Designing a nanobody against a DUF3168 domain-containing protein

The target is a DUF3168 domain-containing protein from Microbacteriaceae.

Target sequence: MAEVIIAPDAEGRAVAYLKARFTALGDSAKVGTKFPATGSSRFVRVVRAGGVSELAYDHPRLVFICSGSSSVTAERLCSLTRALVLAWARLSDDVTRVQDAGDMAYVPDPDSGQDRYQFAVQVDMKMSAI

Starting nanobody, numbered sequentially rather than by an antibody scheme: QVQLQESGGGLVQAGGSLRLSCAASGSLDGLIAMDWDRQAPGKQRELVATIFLFDATDYADSVKGRFTISRDNAKNTVYLQMNSLKPEDTAVYYCNAFLLLSSGGTRNYWGQGTQVTVSS

No experiment stands behind these structures or binding outcomes; all are computed predictions.

Problem 1. In the binder's CDR2, Leu53 rests against target Ser79, and Asp58 forms a salt bridge with target Arg21. Is a candidate with the swaps L53P and D58E predicted to outperform the starting design at binding?

Solution. Yes, it is predicted to outperform it. Pro53 lies against target Ala83, while Glu58 keeps the salt bridge and also presses against target Arg21 and Ala24. Proline may stiffen the loop and glutamate may benefit from its longer reach, but their contributions cannot be separated. This candidate becomes the template, the running best on which further swaps are made.

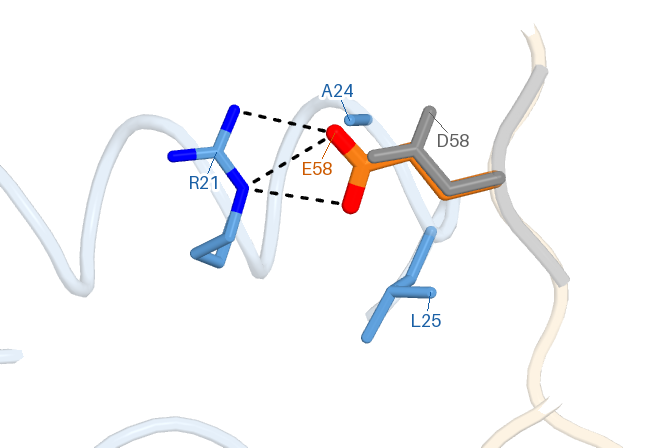
D58E is shown with target Arg21, Ala24 and Leu25, with the old side chain gray, the new one orange and target residues blue. In every panel, a dashed line is a polar contact in that particular model; the description keeps to bonds found in a majority of the models.

Problem 2. Binder Phe52, in CDR2, covers Ala83, Leu84 and Ala87 on a target helix. Judge the F52T candidate: does predicted binding drop?

Solution. Yes, it drops sharply in the prediction, and the template stays. No reliable bound arrangement emerges. Threonine is probably too small and polar to cover this hydrophobic patch.

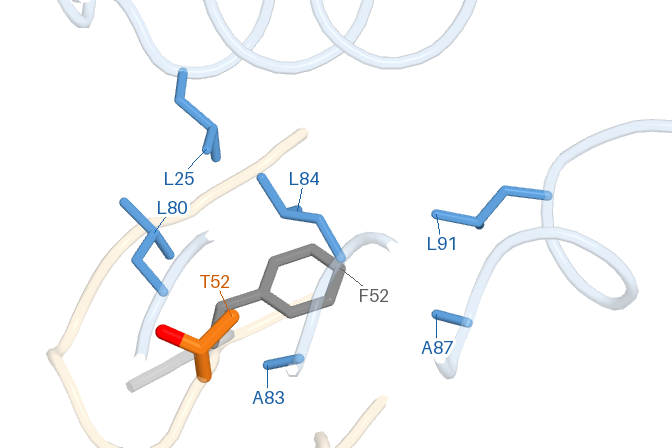
F52T is laid onto the template's pose beside target Leu25, Leu80, Ala83, Leu84, Ala87 and Leu91.

Problem 3. Binder Asn96, at the base of CDR3, only grazes target Arg90. Might N96Q make this a weaker binder in the prediction?

Solution. Yes, a much weaker predicted binder, so Asn96 stays. The candidate cannot be placed on the target with confidence. The faint original contact does not explain so large a loss, though a longer side chain might disturb the loop's base.

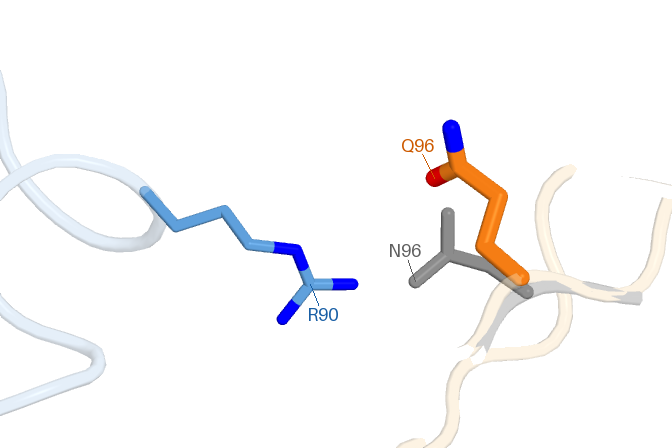
N96Q is overlaid on the template's pose near target Arg90.

Problem 4. Binder Thr57, in CDR2, brushes target Ala24 and Leu25. Does T57F weaken predicted binding?

Solution. Yes, it does, and the swap is dropped. Phe57 touches the same residues just as lightly, so the ring finds no new packing and the contacts leave the decline unexplained.

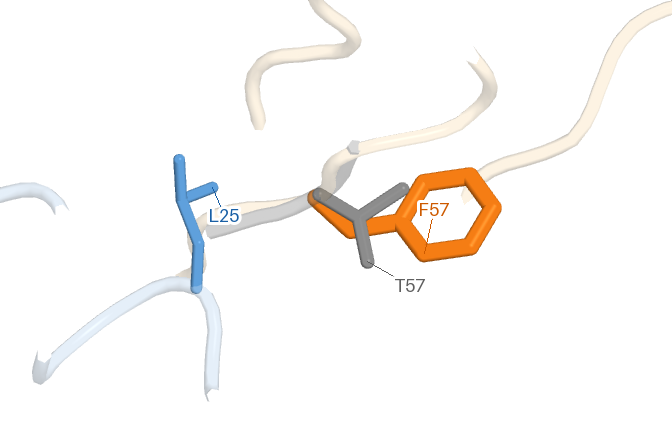
T57F is shown beside target Leu25.

Problem 5. Binder Leu100, in CDR3, sits against target Leu86 and Asp100. Does L100Y sacrifice computed binding strength?

Solution. Yes, a great deal of computed strength is sacrificed, and Leu100 stays. Tyr100 reaches the same partners, but other contacts disappear: binder Phe52 with target Ala83, binder Phe54 with target Leu80, and the backbone hydrogen bond from binder Ser103 to target Gln99. The bulkier ring probably fits only by unsettling the rest of the interface.

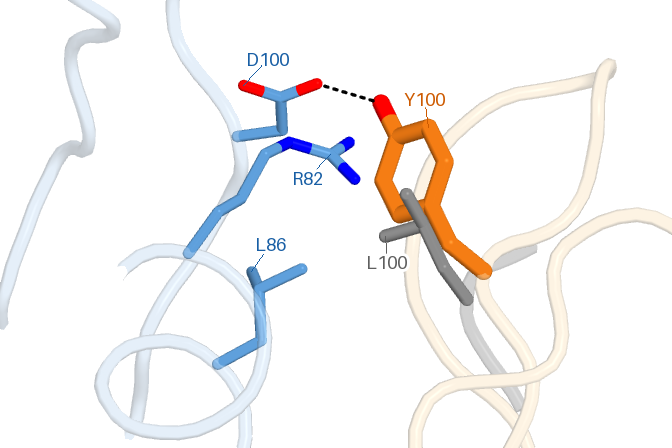
L100Y is shown with target Arg82, Leu86 and Asp100.

Problem 6. Binder Ser103, in CDR3, makes a backbone hydrogen bond to Gln99 on a target strand. Would S103I be expected to mature affinity?

Solution. No, it erodes predicted affinity, and the template stands. Ile103 makes no lasting contact, binder Gly104 loses its backbone bond with target Asp100, and binder Leu100 leaves target Leu86. Isoleucine branches close to the backbone and may disfavor the loop shape that meets this strand.

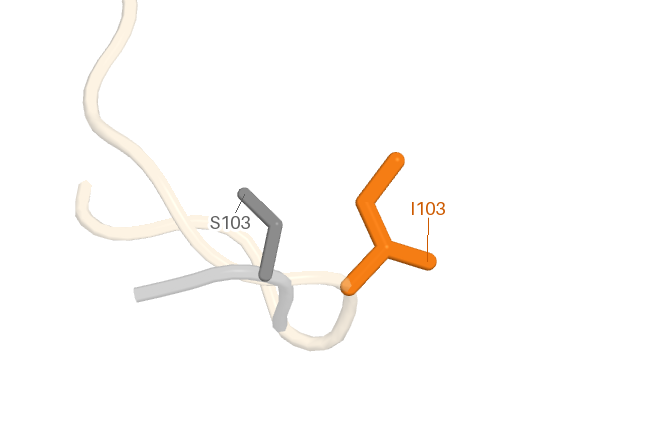
S103I is shown with the template laid onto the new pose and no target residue near enough to draw.

Problem 7. In the binder's CDR2, Phe54 lies across target Arg76, Ser79 and Leu80, while Asp55 has no consistent partner. Is a candidate with F54Q and D55G predicted to outperform the template?

Solution. No, it is predicted to underperform badly and is set aside. No trustworthy complex forms. Losing the ring's packing is a plausible cause, but glycine could also loosen the loop, and the pair does not distinguish these effects.

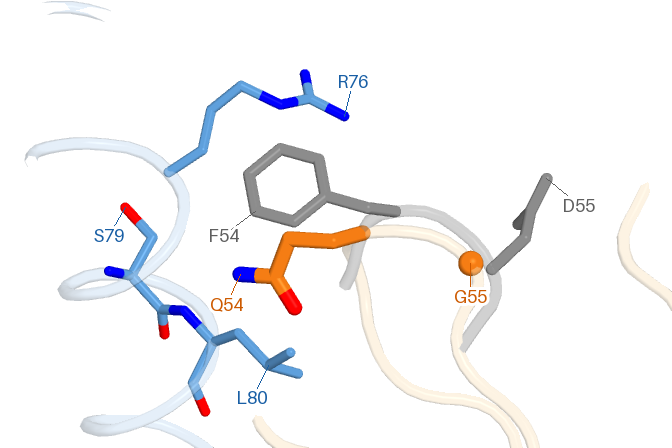
F54Q and D55G are laid onto the template's pose beside target Arg76, Ser79 and Leu80.

Problem 8. Binder Phe98, in CDR3, contacts target Leu86, Ala87 and Arg90. Judge the F98L candidate: does predicted binding drop?

Solution. No, predicted binding climbs, and F98L joins L53P and D58E in the template. Leu98 itself packs only against target Ala87, but the binder's framework now engages target Arg90, through a salt bridge from Asp37 and packing from Trp110. The smaller hydrophobic side chain seems to give that arginine room to reach new partners. A residue can lose contacts while the interface gains.

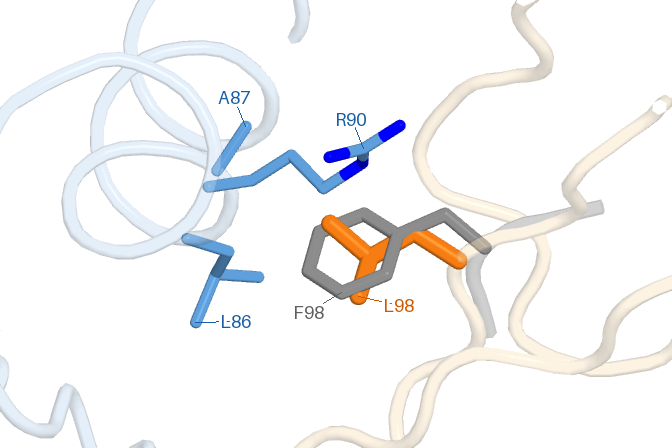
F98L is shown with target Leu86, Ala87 and Arg90.

Problem 9. In this template, binder Phe52 meets target Leu84 and Leu91, and binder Thr106, in CDR3, meets target Leu86. Might F52Y with T106S make a weaker predicted binder?

Solution. Yes, a weaker one by prediction, and neither swap is kept. Tyr52 retains target Leu84 but trades Leu91 for Leu25, while Ser106 only skims target Leu86. The added hydroxyl may suit the greasy patch poorly, or threonine's methyl group may be missed.

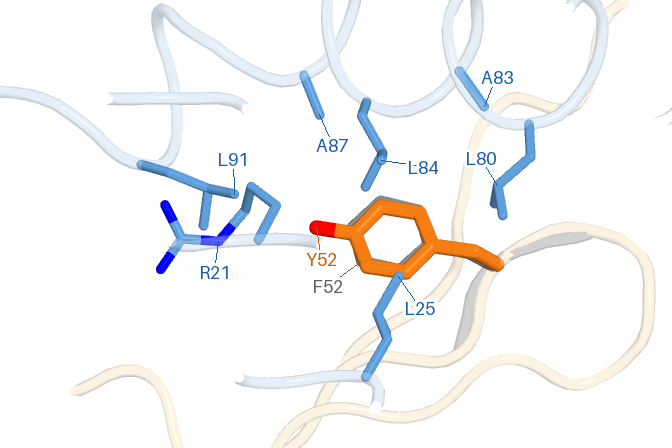
F52Y is shown with target Arg21, Leu25, Leu80, Ala83, Leu84, Ala87 and Leu91.

Problem 10. Binder Ser103 still makes its backbone hydrogen bond to target Gln99. Does S103D weaken predicted binding?

Solution. No, predicted binding looks about the same, and the template keeps serine. Asp103 makes the same bond. Unlike isoleucine, this short polar side chain apparently preserves the loop's shape, though its charge brings no evident gain.

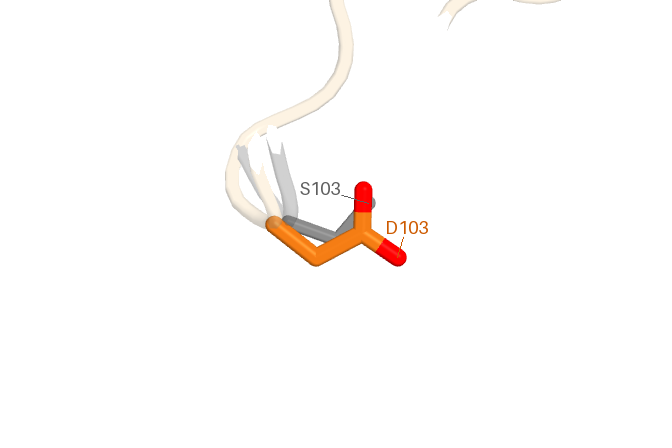
S103D is shown with no target residue close enough to draw.

Problem 11. Binder Ser103 bonds to target Gln99, which binder Gly105, also in CDR3, touches lightly. Do S103M and G105L together sacrifice computed binding strength?

Solution. Yes, computed strength falls steeply, and the template is unchanged. The candidate has no dependable position on the target. Two larger hydrophobic side chains may distort a compact turn, though either swap could be responsible.

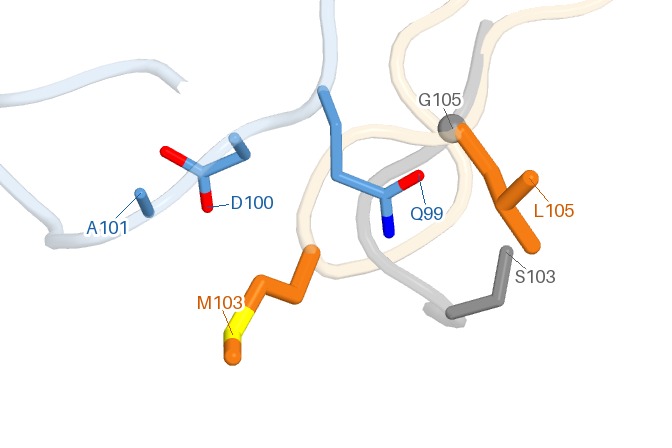
S103M and G105L are overlaid on the template's pose near target Gln99, Asp100 and Ala101.

Problem 12. Binder Gly104, in CDR3, shares a backbone-to-backbone hydrogen bond with target Asp100. Would G104P be expected to mature affinity?

Solution. No, it erodes predicted affinity, so glycine stays. Pro104 merely brushes target Gln99 and Asp100, and binder Ser103 loses its bond too. Proline lacks an amide hydrogen and restricts backbone angles, either of which could spoil pairing with a strand.

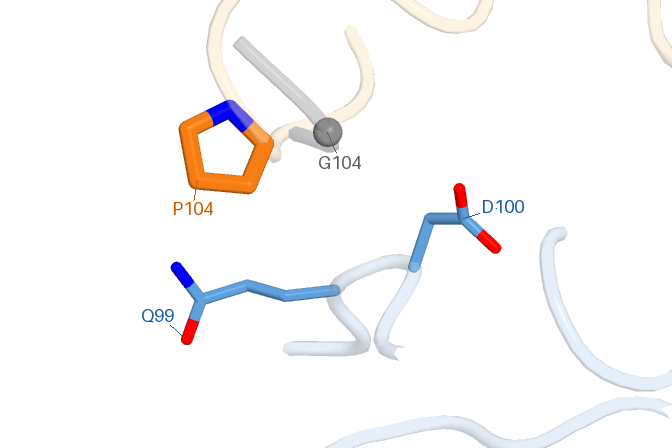
G104P is shown with target Gln99 and Asp100.

Problem 13. Binder Asp55 has no stable target contact, and binder Leu98 rests on target Ala87. Is a candidate with D55G and L98N predicted to outperform the template?

Solution. No, it is predicted to underperform by a wide margin and is discarded. No convincing bound structure results. Polar asparagine may be a poor partner for alanine's methyl group. However, D55G also appears in candidate 7, which fares similarly, so it could contribute to both losses.

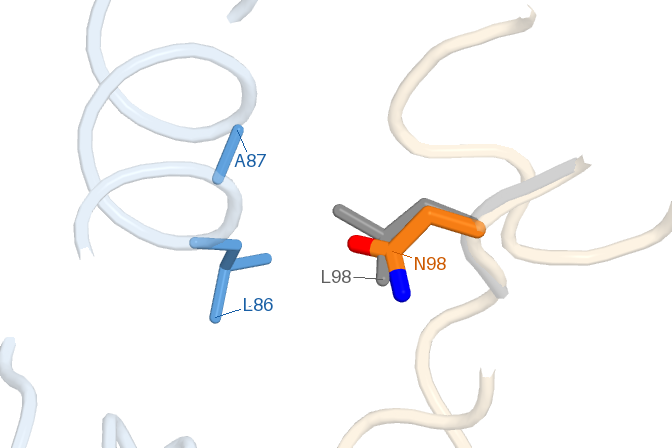
L98N is laid onto the template's pose beside target Leu86 and Ala87.

Problem 14. Binder Thr57 makes only glancing contact with target Ala24 and Leu25. Judge the T57S candidate: does predicted binding drop?

Solution. No, it holds roughly steady in the prediction, and the template keeps threonine. Ser57 makes the same light contacts. The methyl group appears dispensable, and small polar residues seem to suit this position better than phenylalanine.

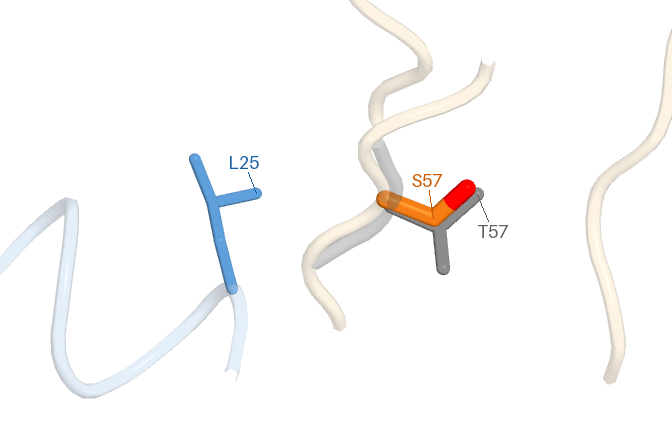
T57S is shown beside target Leu25.

Problem 15. Binder Phe54 spans target Arg76, Ser79 and Leu80. Might F54E make this a weaker predicted binder?

Solution. Yes, a far weaker one by prediction, so Phe54 stays. No reliable complex emerges, although glutamate could in principle pair with target Arg76. This swap isolates position 54 and suggests, in keeping with candidate 7, that a polar side chain cannot replace the ring's broad nonpolar surface.

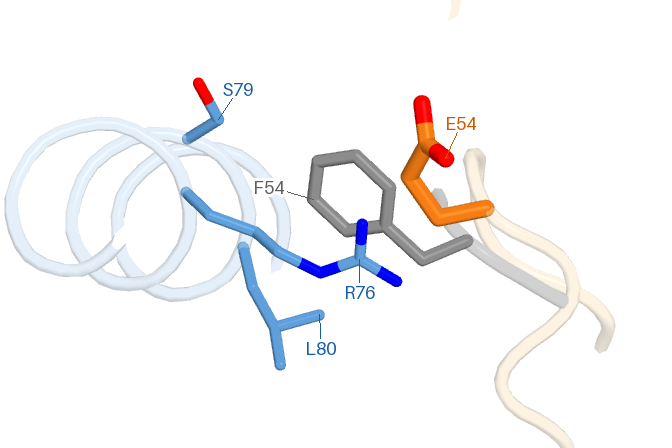
F54E is overlaid on the template's pose with target Arg76, Ser79 and Leu80.

Problem 16. Binder Gly104 pairs with the backbone of target Asp100, and binder Thr106 leans on target Leu86. Do G104T and T106V together weaken predicted binding?

Solution. Yes, they weaken it greatly in the prediction, and both are dropped. The binder shifts, and neither new residue holds a target contact. Binder Leu100 loses target Leu86, and binder Ser103 loses its bond to target Gln99. Together with G104P, this suggests that position 104 needs glycine's flexibility, although T106V may share the blame.

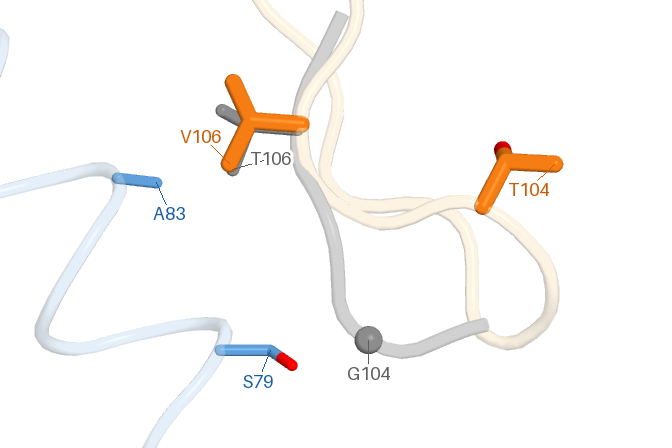
G104T and T106V are shown near target Ser79 and Ala83, with the template laid onto the new pose.

Problem 17. Binder Phe52 nestles against target Leu84 and Leu91. Does F52I sacrifice computed binding strength?

Solution. Yes, much computed strength is lost, and Phe52 stays. The candidate cannot be confidently positioned. Isoleucine is hydrophobic yet fares as poorly as threonine, while the tyrosine candidate loses less, so the size and flat shape of an aromatic ring probably matter here.

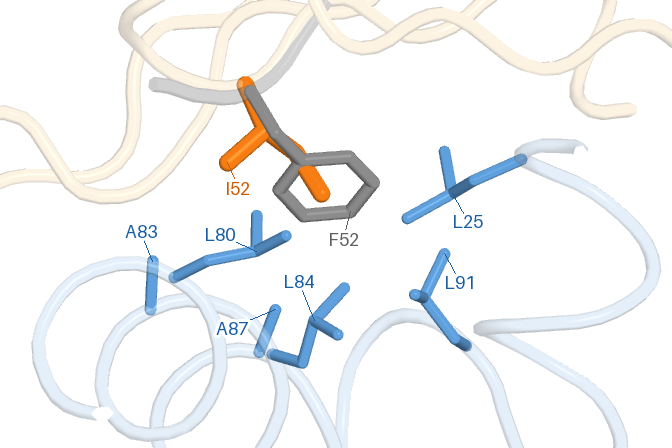
F52I is laid onto the template's pose beside target Leu25, Leu80, Ala83, Leu84, Ala87 and Leu91.

The best design overall is candidate 8, carrying L53P, D58E and F98L. It is predicted to bind far better than the starting nanobody, and its interface is modelled with confidence.

Final sequence: QVQLQESGGGLVQAGGSLRLSCAASGSLDGLIAMDWDRQAPGKQRELVATIFPFDATEYADSVKGRFTISRDNAKNTVYLQMNSLKPEDTAVYYCNALLLLSSGGTRNYWGQGTQVTVSS

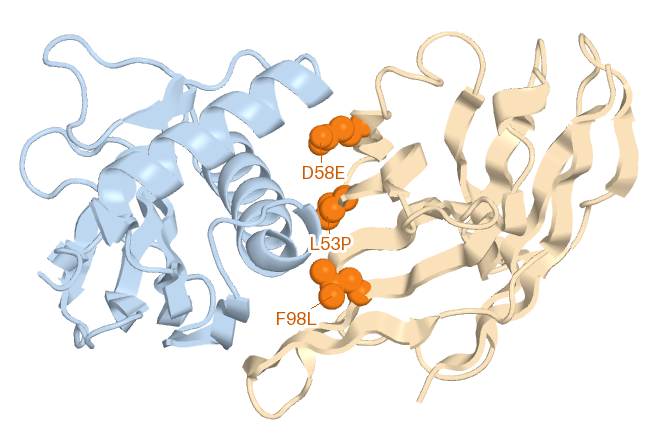
The whole final complex is shown with the target pale blue, the binder pale orange and the side chains changed by L53P, D58E and F98L as orange spheres.

On this target's helices, the predictions favor hydrophobic side chains of carefully matched size. Binder Phe52 covers target Leu84 and Leu91, and binder Phe54 covers target Arg76, Ser79 and Leu80; smaller or polar replacements are disfavored. At binder positions 98 and 100, leucine does better than the aromatic residues tried. Binder Ile32, Ala56 and Thr106 extend the packing, and Pro53 and Glu58 are favored as a pair.

The predictions also favor acidic partners for two target arginines: binder Glu58 for Arg21, and binder Asp35 and Asp37 for Arg90, with binder Trp110 alongside. At target Gln99 and Asp100, they favor backbone hydrogen bonds from a loop with serine or aspartate at binder position 103 and glycine at 104. They argue against adding bulk or proline to that turn, lengthening binder Asn96, or placing a large ring at binder position 57.